Side-chain preferences of a nanobody designed against a Thermus phosphatase

Target, the probable 2-phosphosulfolactate phosphatase from Thermus: MRFRVDPLPLPGTYRGTAIVVDVIRATTTAGLYLRAGAKALILAPGVEAARALRQEGEILAGEVGGLPPEGFDLGNSPREVERVAGKAVAMATTNGTRAAHAALGARHILLGSLQNARAVAEKARETGEEVHLVCAGKEGQMALDDLYTAGVIGKRLKALGFSPEGEMAHLALFLAENPSFPVLSSSEAAKALVGVGLGEDVAECARVDVHGVVPRFLGMRGEGMVFGA

Starting nanobody: EVQLLESGGGEVQPGGSLRLSCAASGFTLSNSINSWYRQAPGKQREWVSVILFNGATFYAESVKGRFTISRDNAKNTLYLQMSSLRAEDTAVYYCTSFDFSRRNPYSVKQYWGQGTLVTVKP

A model of the two together, with the target as the first chain:
Amino acid sequence: MRFRVDPLPLPGTYRGTAIVVDVIRATTTAGLYLRAGAKALILAPGVEAARALRQEGEILAGEVGGLPPEGFDLGNSPREVERVAGKAVAMATTNGTRAAHAALGARHILLGSLQNARAVAEKARETGEEVHLVCAGKEGQMALDDLYTAGVIGKRLKALGFSPEGEMAHLALFLAENPSFPVLSSSEAAKALVGVGLGEDVAECARVDVHGVVPRFLGMRGEGMVFGA
Amino acid sequence: EVQLLESGGGEVQPGGSLRLSCAASGFTLSNSINSWYRQAPGKQREWVSVILFNGATFYAESVKGRFTISRDNAKNTLYLQMSSLRAEDTAVYYCTSFDFSRRNPYSVKQYWGQGTLVTVKP
Repeated sequence: MRFRVDPLPLPGTYRGTAIVVDVIRATTTAGLYLRAGAKALILAPGVEAARALRQEGEILAGEVGGLPPEGFDLGNSPREVERVAGKAVAMATTNGTRAAHAALGARHILLGSLQNARAVAEKARETGEEVHLVCAGKEGQMALDDLYTAGVIGKRLKALGFSPEGEMAHLALFLAENPSFPVLSSSEAAKALVGVGLGEDVAECARVDVHGVVPRFLGMRGEGMVFGA
Repeated sequence: EVQLLESGGGEVQPGGSLRLSCAASGFTLSNSINSWYRQAPGKQREWVSVILFNGATFYAESVKGRFTISRDNAKNTLYLQMSSLRAEDTAVYYCTSFDFSRRNPYSVKQYWGQGTLVTVKP
């Protein structure tokens, strides 16, 4: 079986297994919400869709410019997960939730990060499908942090018998030979978080293989993509 | 036509210094990810250093603190400043680039130079 790395999403092109990556912060935070006991995640295509999707008793979480929009219960910090236990979380982020929606059409959609890199690779192998590592990017440009994370997951896929396909997969694997925190810290996403006072989130996103929770696409709820453990 | 052309290799005594250059034509280094690799006789090619499009640099543990990668965008040239050279640094040094556009990264291509020999005398 083969894996490919897409440094930006290609809507309408996915058929097998897609692993969506927005390591700073959306897909890291999504995994931690489910680990903290969230009942489900509902990834909306945008902020207004998230507001419309949120039902009574559910958490509204997300970010614009790194900060929670007006009326949101939570931002997108992977360090703020205590309030989600037993509740569904409607999420909207600038890049990560859009990347998840771009993966629609794939038989399996998983959310990957550094924290679940081994677990998400093992889950992808179990699907029996070819794998697309789908980097969210940053505002239509390739993002260093996501590409690095795709390489780290790609190393685990190689160890499970997958072959890398294409030069972008080789570049991602090359980047993954470096330590996680320095690479993430040099990224535009990390610098943007520092600029709004959330730099401590970068260190949390840089932790590798610290849990086994893999958010899996379960179906639609309105315009929202429902993910569970 | 794309070309990477290494120069600056030669013989040096242990503890000495050399500066390798890699002149690029046919694409722009500042929009690329640029690396040095080396291959000692009878060994596999190994990564030495990288400079990313955002200017961040990383080094193999074996050369950290002794080698410095840099890029002169005006000259479209990649450099490797090598100091405190050891016999085990003897190798053919290659530059390589992943050329792409951050907004259209699917056009990525990897280019290699022909190499320059560095010999550190015993």

The site combines a helical face of the target, bearing Glu167, Met168, His170, Leu171 and Phe174, with two flanking patches. One comprises Asn178, Pro182, Val183 and Ser186 and meets the binder's CDR2 loop. The other, met by CDR3, includes Asp6 on a strand and the loop residues Pro7, Leu8, Leu10, Gln141 and Met142, with Leu144 nearby.

All structures and outcomes described here come from computation, and none has been measured in the laboratory. Numbering is sequential along each chain and follows no antibody scheme. Every swap is in the binder, and each variant is built on and compared with the current lead, initially the starting nanobody.

(1) F53D replaces a CDR2 phenylalanine that rests against target Met142. The calculation favors the swap, and the variant becomes the current lead. Asp53 only grazes target Leu144, but binder Phe98 gains contact with target His170 and Phe174. Binder Arg102 shifts its packing from target Gln141 to Met142 and gives up a salt bridge to Glu188, while binder Leu52 leaves target Leu144. The benefit may come from this resettling once the bulky ring is gone, more than from the aspartate itself.

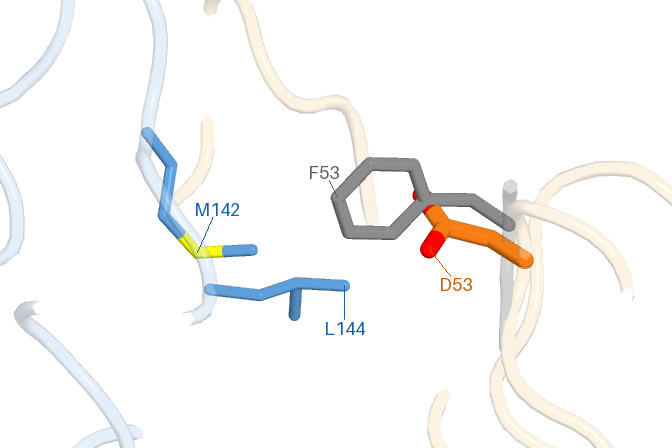
F53D beside target Met142 and Leu144, with the old side chain in gray, the new one in orange and target residues in blue. Each close-up shows one of several predicted models, with close polar atoms joined by dashes; the text goes by what most predictions agree on, which may be fewer bonds.

(2) P105T puts threonine in place of the CDR3 proline that sits among target Pro7, Leu8 and Met142. Predicted binding is far weaker, and the swap is dropped. The variant cannot be placed reliably on the target, so its contacts are unknown. Proline probably supplies both a compact nonpolar surface and a constraint on the loop's backbone, a pairing that threonine cannot offer.

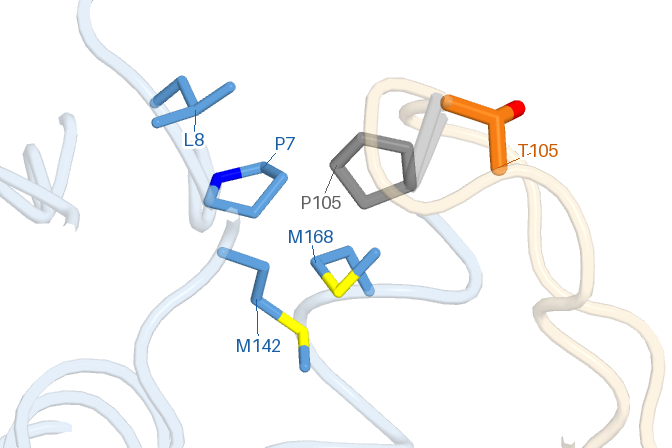
P105T with target Pro7, Leu8, Met142 and Met168.

(3) In CDR2, F58N exchanges a ring lying across target Asn178, Pro182 and Val183 for a small amide. This variant is strongly disfavored, and the lead keeps Phe58. Asn58 reaches only Asn178, and packing is also lost between binder Ile33, Trp47 and Tyr106 and target Leu171, Phe174 and Asp6, respectively. A short polar side chain seems unable to cover the proline and valine, and the effect appears to spread across the interface.

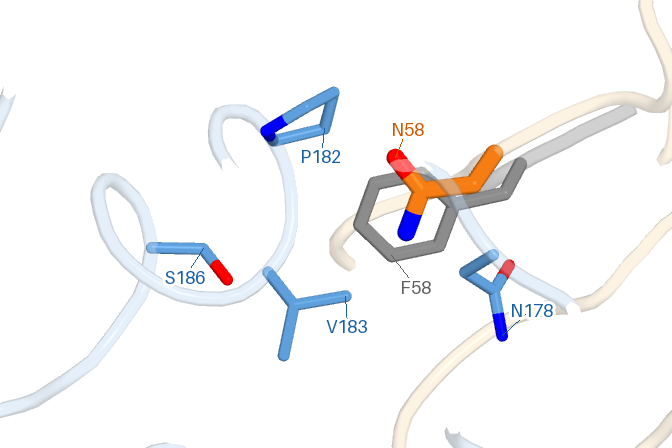
F58N against target Asn178, Pro182, Val183 and Ser186.

(4) R102G removes the side chain of a CDR3 arginine that contacts target Met142 and Leu144 and hydrogen-bonds to the Met142 backbone, partly through its own main chain. Predicted binding falls sharply, so Arg102 stays. No dependable pose emerges. Glycine could in principle keep a main-chain bond, which suggests that the arginine side chain helps hold this segment in position.

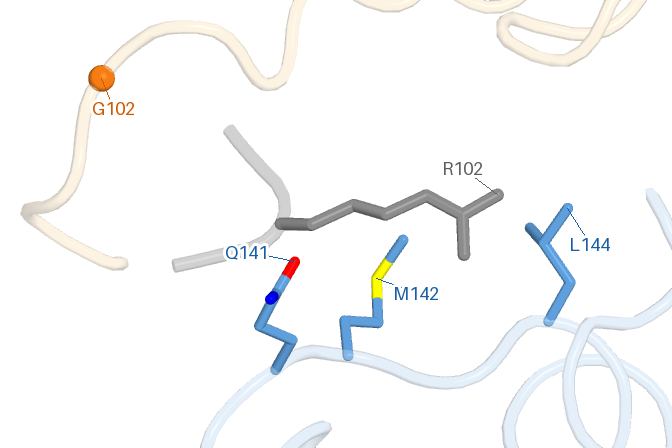
R102G, overlaid on the earlier design's pose, with target Gln141, Met142 and Leu144.

(5) Y106N alters the CDR3 tyrosine that lies against target Asp6, Pro7 and Leu10 and hydrogen-bonds to Asp6 and the Leu8 backbone. The calculation heavily disfavors it, leaving the lead unchanged. Asn106 makes only glancing contact with Pro7 and Leu10. Although asparagine can form hydrogen bonds, it likely lacks the reach and broad surface that this patch needs.

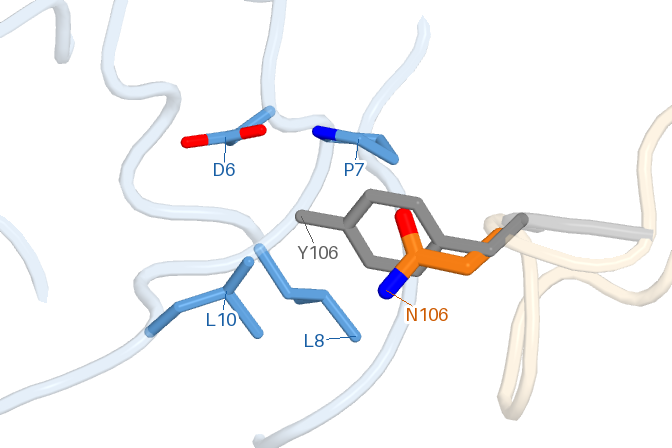
Y106N near target Asp6, Pro7, Leu8 and Leu10.

(6) I33F, F100R and P105T are made together. In the lead, CDR1 Ile33 touches target Leu171 and Phe174, CDR3 Phe100 touches target Met142, and Pro105 meets target Pro7, Leu8 and Met142. The combination has much weaker predicted binding and is set aside. Its placement is uncertain. P105T is damaging alone and could account for the result, so little can be inferred about the other swaps.

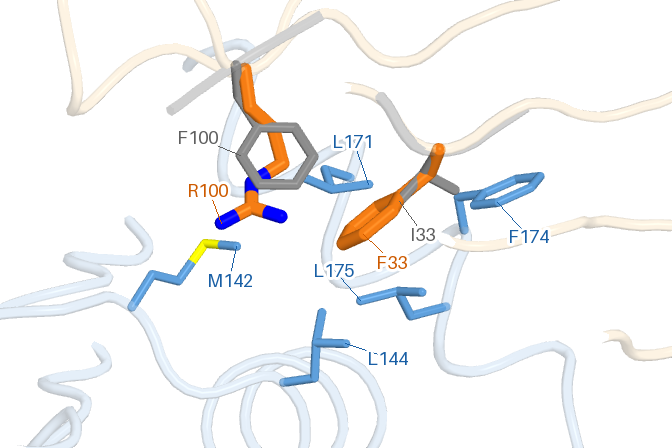
I33F and F100R, superposed on the earlier design's pose, with target Met142, Leu144, Leu171, Phe174 and Leu175.

(7) D53M, F58W and R103N span CDR2 and CDR3. Binder Asp53 brushes target Leu144, Phe58 covers target Asn178, Pro182 and Val183, and Arg103 leans on target Gln141. The variant is disfavored by a wide margin, and none of its swaps is kept. Tryptophan may be too large for position 58, but without a trustworthy pose or separate tests the cause remains open.

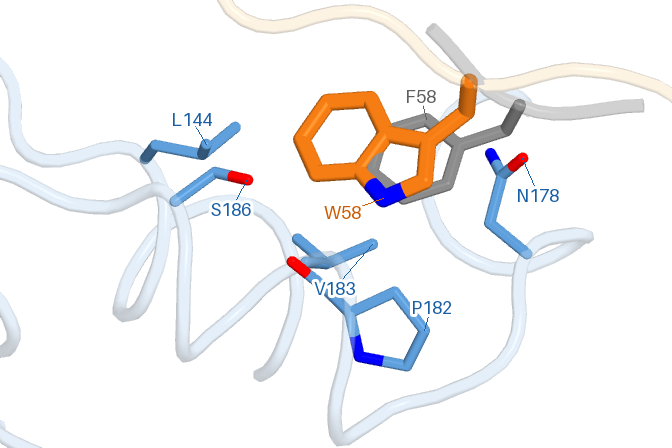
F58W with target Leu144, Asn178, Pro182, Val183 and Ser186.

(8) F98W enlarges the CDR3 ring that contacts His170, Leu171 and Phe174 on the target helix. Predicted binding is stronger, making this the current lead. Trp98 retains His170 and Leu171 and trades Phe174 for Glu167. Binder Asn54 gains a hydrogen bond to target Ser186, while binder Ser35 and Trp47 lose contact with target Phe174 and Asn178, respectively. The larger indole plausibly fits this stretch of helix better, though the new hydrogen bond may also contribute.

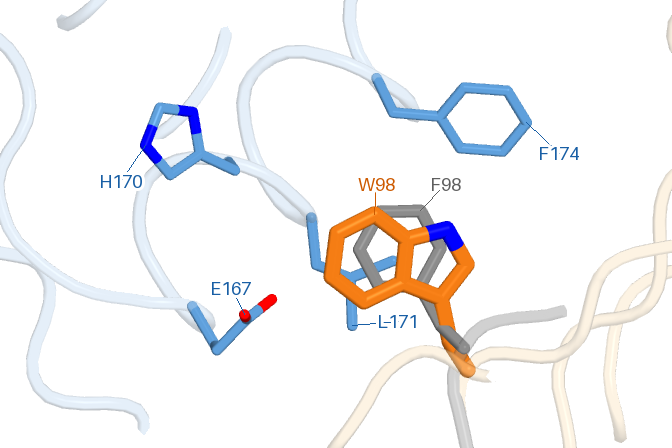
F98W alongside target Glu167, His170, Leu171 and Phe174.

(9) R102G, P105F and Y106A all fall in CDR3. They replace the arginine bonded to target Met142, the proline against target Pro7, Leu8 and Met142, and the tyrosine over target Asp6, Pro7 and Leu10. The calculation strongly disfavors the set, and the lead stands. No reliable complex is obtained. R102G alone could explain the loss, although alanine also removes the ring that appears useful at 106.

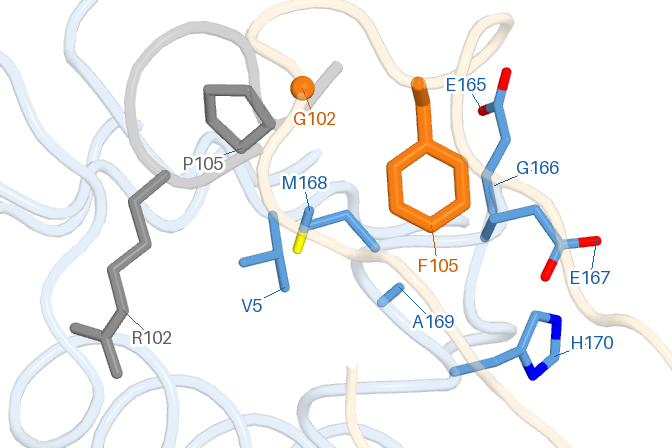
P105F and R102G, laid onto the earlier design's pose, with target Val5 and the stretch from Glu165 to His170.

(10) A56S, F58Y and R103Y each introduce a hydroxyl group. Beforehand, CDR2 Ala56 just reaches target Ser186, Phe58 spans target Asn178, Pro182 and Val183, and Arg103 contacts target Gln141. Far weaker binding is predicted, and the variant is not carried forward. Its pose is too uncertain for contacts to explain the result, and none of these swaps is tested alone.

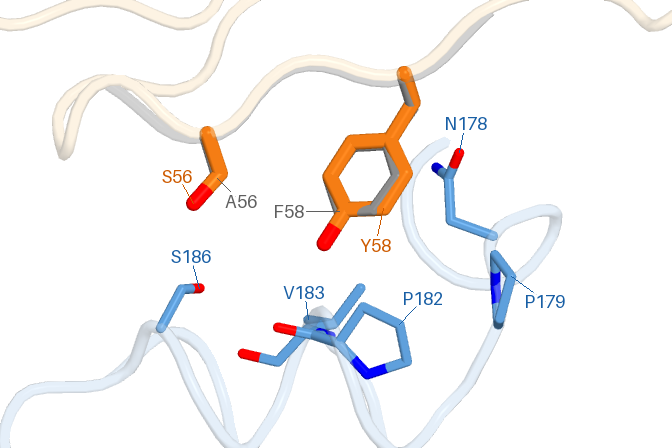
F58Y and A56S, overlaid on the earlier design's pose, near target Asn178, Pro182, Val183 and Ser186.

(11) F58P substitutes proline for the phenylalanine on target Asn178, Pro182 and Val183. It is heavily disfavored, so Phe58 remains. Pro58 keeps Asn178 and Pro182 but misses Val183. Contacts along the target helix reshuffle, and binder Tyr106 loses its hydrogen bond to the target Leu8 backbone. Nonpolar character alone seems insufficient here: proline covers less surface than phenylalanine and may also distort the binder's backbone.

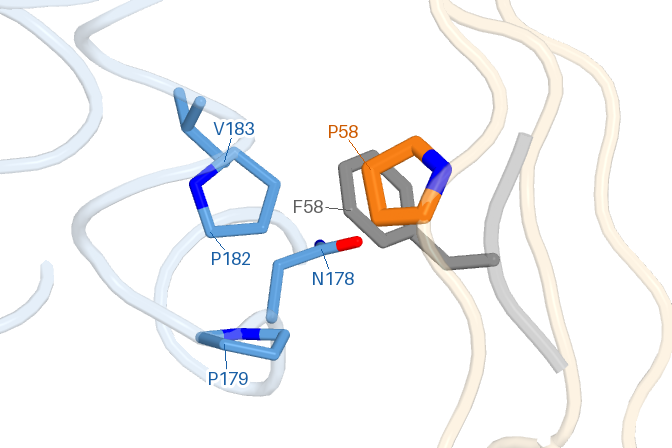
F58P beside target Asn178, Pro179, Pro182 and Val183.

(12) P105F, now alone, places an aromatic ring where proline meets target Pro7, Leu8 and Met142. Predicted binding weakens greatly, and the lead retains its proline. The model finds no convincing arrangement for the complex. Since both a small polar residue and a large hydrophobic one fare badly, proline's shape and backbone restraint probably matter more than hydrophobicity.

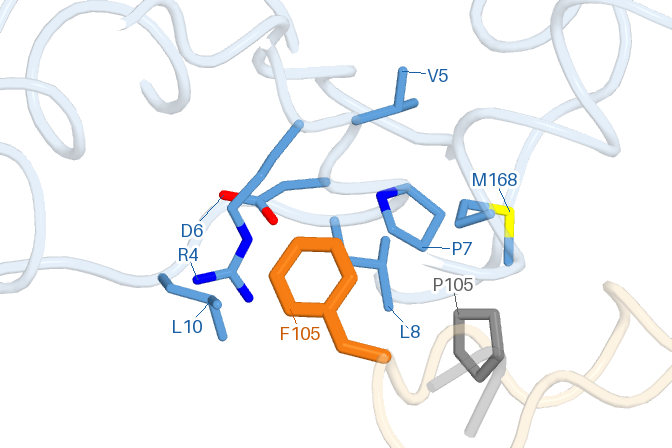
P105F, superposed on the earlier design's pose, with target Arg4 through Leu8, Leu10 and Met168.

(13) F100M exchanges the CDR3 ring resting on target Met142 for a flexible, sulfur-containing chain. The calculation disfavors it by a large margin, and it is discarded. New contacts cannot be assigned with confidence. Both residues are hydrophobic, so the flat, rigid ring may be what counts, either for packing against Met142 or for supporting the CDR3 loop.

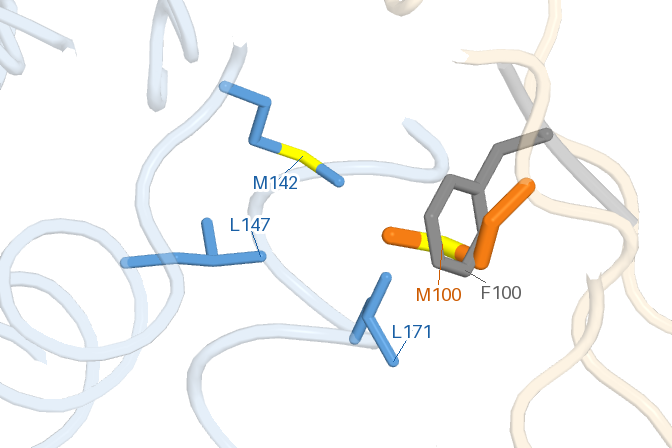
F100M with target Met142, Leu147 and Leu171.

(14) F58Y, F100Y and Q110N change the ring on target Asn178, Pro182 and Val183, the ring on target Met142, and a CDR3 glutamine that skims target Glu167. Predicted binding is much weaker, and the lead is unchanged. Tyr58 leaves Asn178 but keeps Pro182 and Val183, hydrogen-bonding to target Ser186 and the Pro182 backbone. Tyr100 adds target Leu171, and Asn110 still skims Glu167. Meanwhile, binder Asn54 loses a hydrogen bond to Ser186, and binder Ile33 leaves Leu171. The contacts do not readily explain so large a loss; perhaps the new bonds fail to repay the cost of stripping water from the hydroxyls.

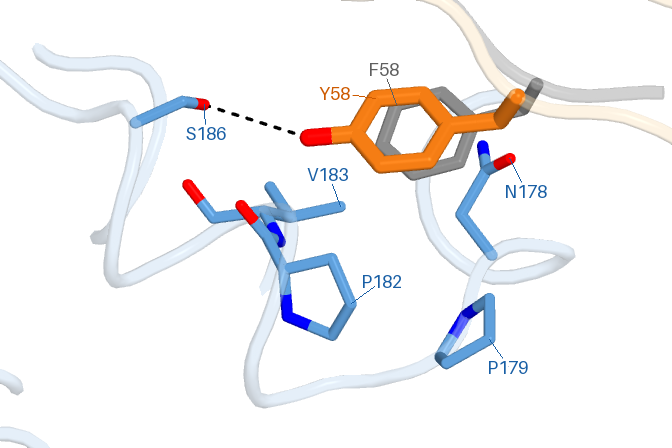
F58Y among target Asn178, Pro179, Pro182, Val183 and Ser186.

(15) W98F, R102G and P105L replace the tryptophan on target Glu167, His170 and Leu171, the arginine on target Met142 and Leu144, and the proline on target Pro7, Leu8 and Met142. This variant is strongly disfavored and goes no further. It has no well-defined pose. Reversing a favored swap while repeating R102G probably suffices to explain the outcome, leaving the effect of Leu105 unresolved.

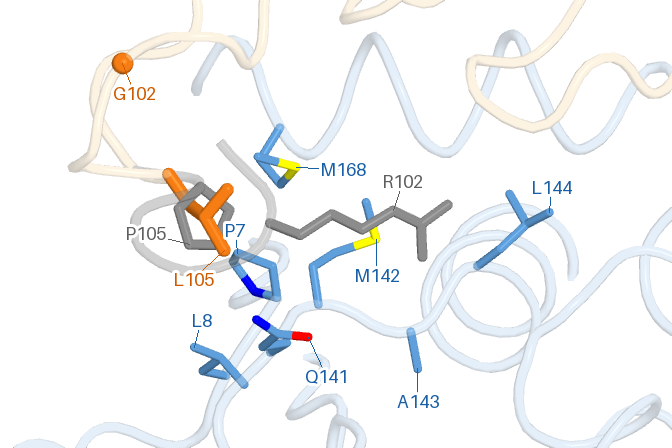
P105L and R102G with target Pro7, Leu8, Gln141 through Leu144, and Met168.

(16) N31T, S101D and Y106F come together. Neither Asn31 in CDR1 nor Ser101 in CDR3 touches the target consistently, whereas Tyr106 lies on target Asp6, Pro7 and Leu10 and hydrogen-bonds to the Leu8 backbone. The calculation favors the variant, and all three swaps enter the current lead. Phe106 keeps that packing and replaces the hydrogen bond with packing against Leu8, so the hydroxyl appears dispensable. Thr31 and Asp101 make no lasting target contact but could affect loop shape or charge, and no single swap can be credited.

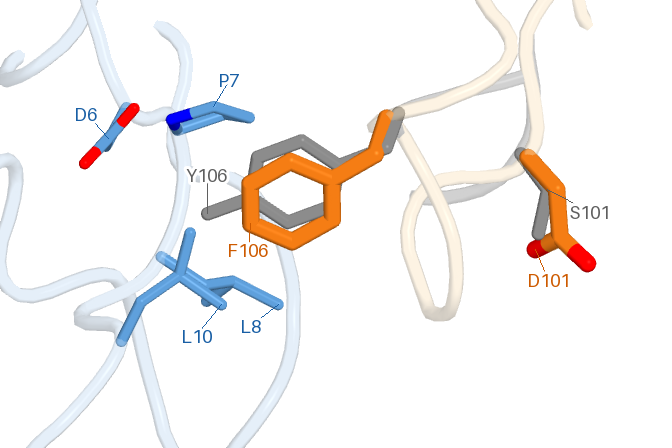
Y106F and S101D with target Asp6, Pro7, Leu8 and Leu10.

(17) R102F puts a phenyl ring in place of the arginine that hydrogen-bonds to the target Met142 backbone and touches target Leu144. Predicted binding drops steeply, and Arg102 is retained. Phe102 has no persistent contact with the target, and neighboring binder Arg103 loses target Gln141. Taken with the glycine result, this suggests that bulk cannot replace arginine's long, flexible, hydrogen-bonding side chain.

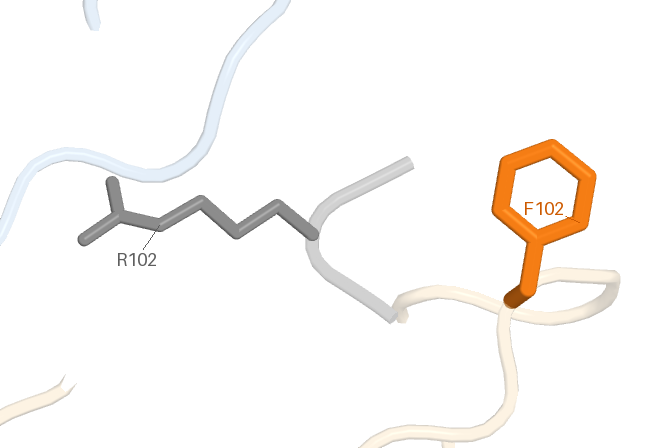
R102F, with the old binder laid onto the new pose and no target residue close enough to be drawn.

The best design overall is variant 16, which carries N31T, F53D, F98W, S101D and Y106F. Its interface is modelled with confidence, and its predicted binding is far stronger than that of the starting nanobody.

Final sequence: EVQLLESGGGEVQPGGSLRLSCAASGFTLSTSINSWYRQAPGKQREWVSVILDNGATFYAESVKGRFTISRDNAKNTLYLQMSSLRAEDTAVYYCTSWDFDRRNPFSVKQYWGQGTLVTVKP

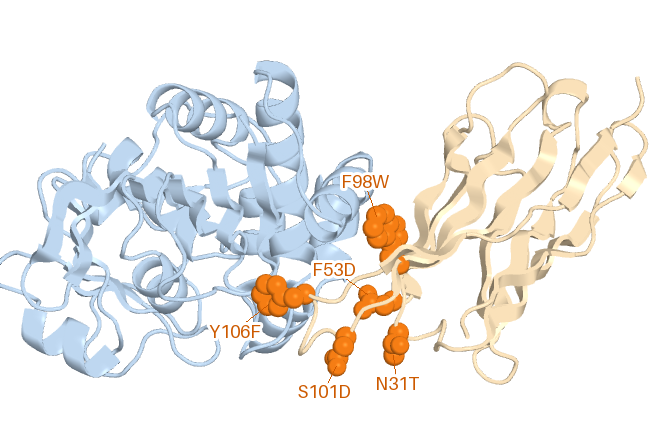
The final complex, with the target in pale blue, the binder in pale orange and side chains that differ from the start as orange spheres.

The predictions favor a binder that covers this target's nonpolar patches with well-fitted rings. These are phenylalanine at 58 on target Asn178, Pro182 and Val183, tryptophan at 98 on target Glu167, His170 and Leu171, phenylalanine at 100 on target Met142, and an aromatic residue at 106 on target Asp6, Pro7, Leu8 and Leu10. They also favor arginine at 102, bonded to the target Met142 backbone, and proline at 105, while at 53 aspartate is preferred to phenylalanine. Binder Ser35, Tyr37, Trp47 and Val50 surround target Phe174, Asn54 bonds to target Ser186, and Val108 meets target Glu167 and Met168, although no variant tests these positions.

The swaps that the predictions advise against are asparagine or proline at 58, methionine at 100, glycine or phenylalanine at 102, threonine or phenylalanine at 105, and asparagine at 106. Tryptophan at 58, tyrosine at 58 or 100, and replacements of Arg103 appear only in disfavored combinations, so the case against them is less certain. Across the site, side-chain shape and loop geometry appear to count for more than added hydrophobicity or extra hydrogen bonds.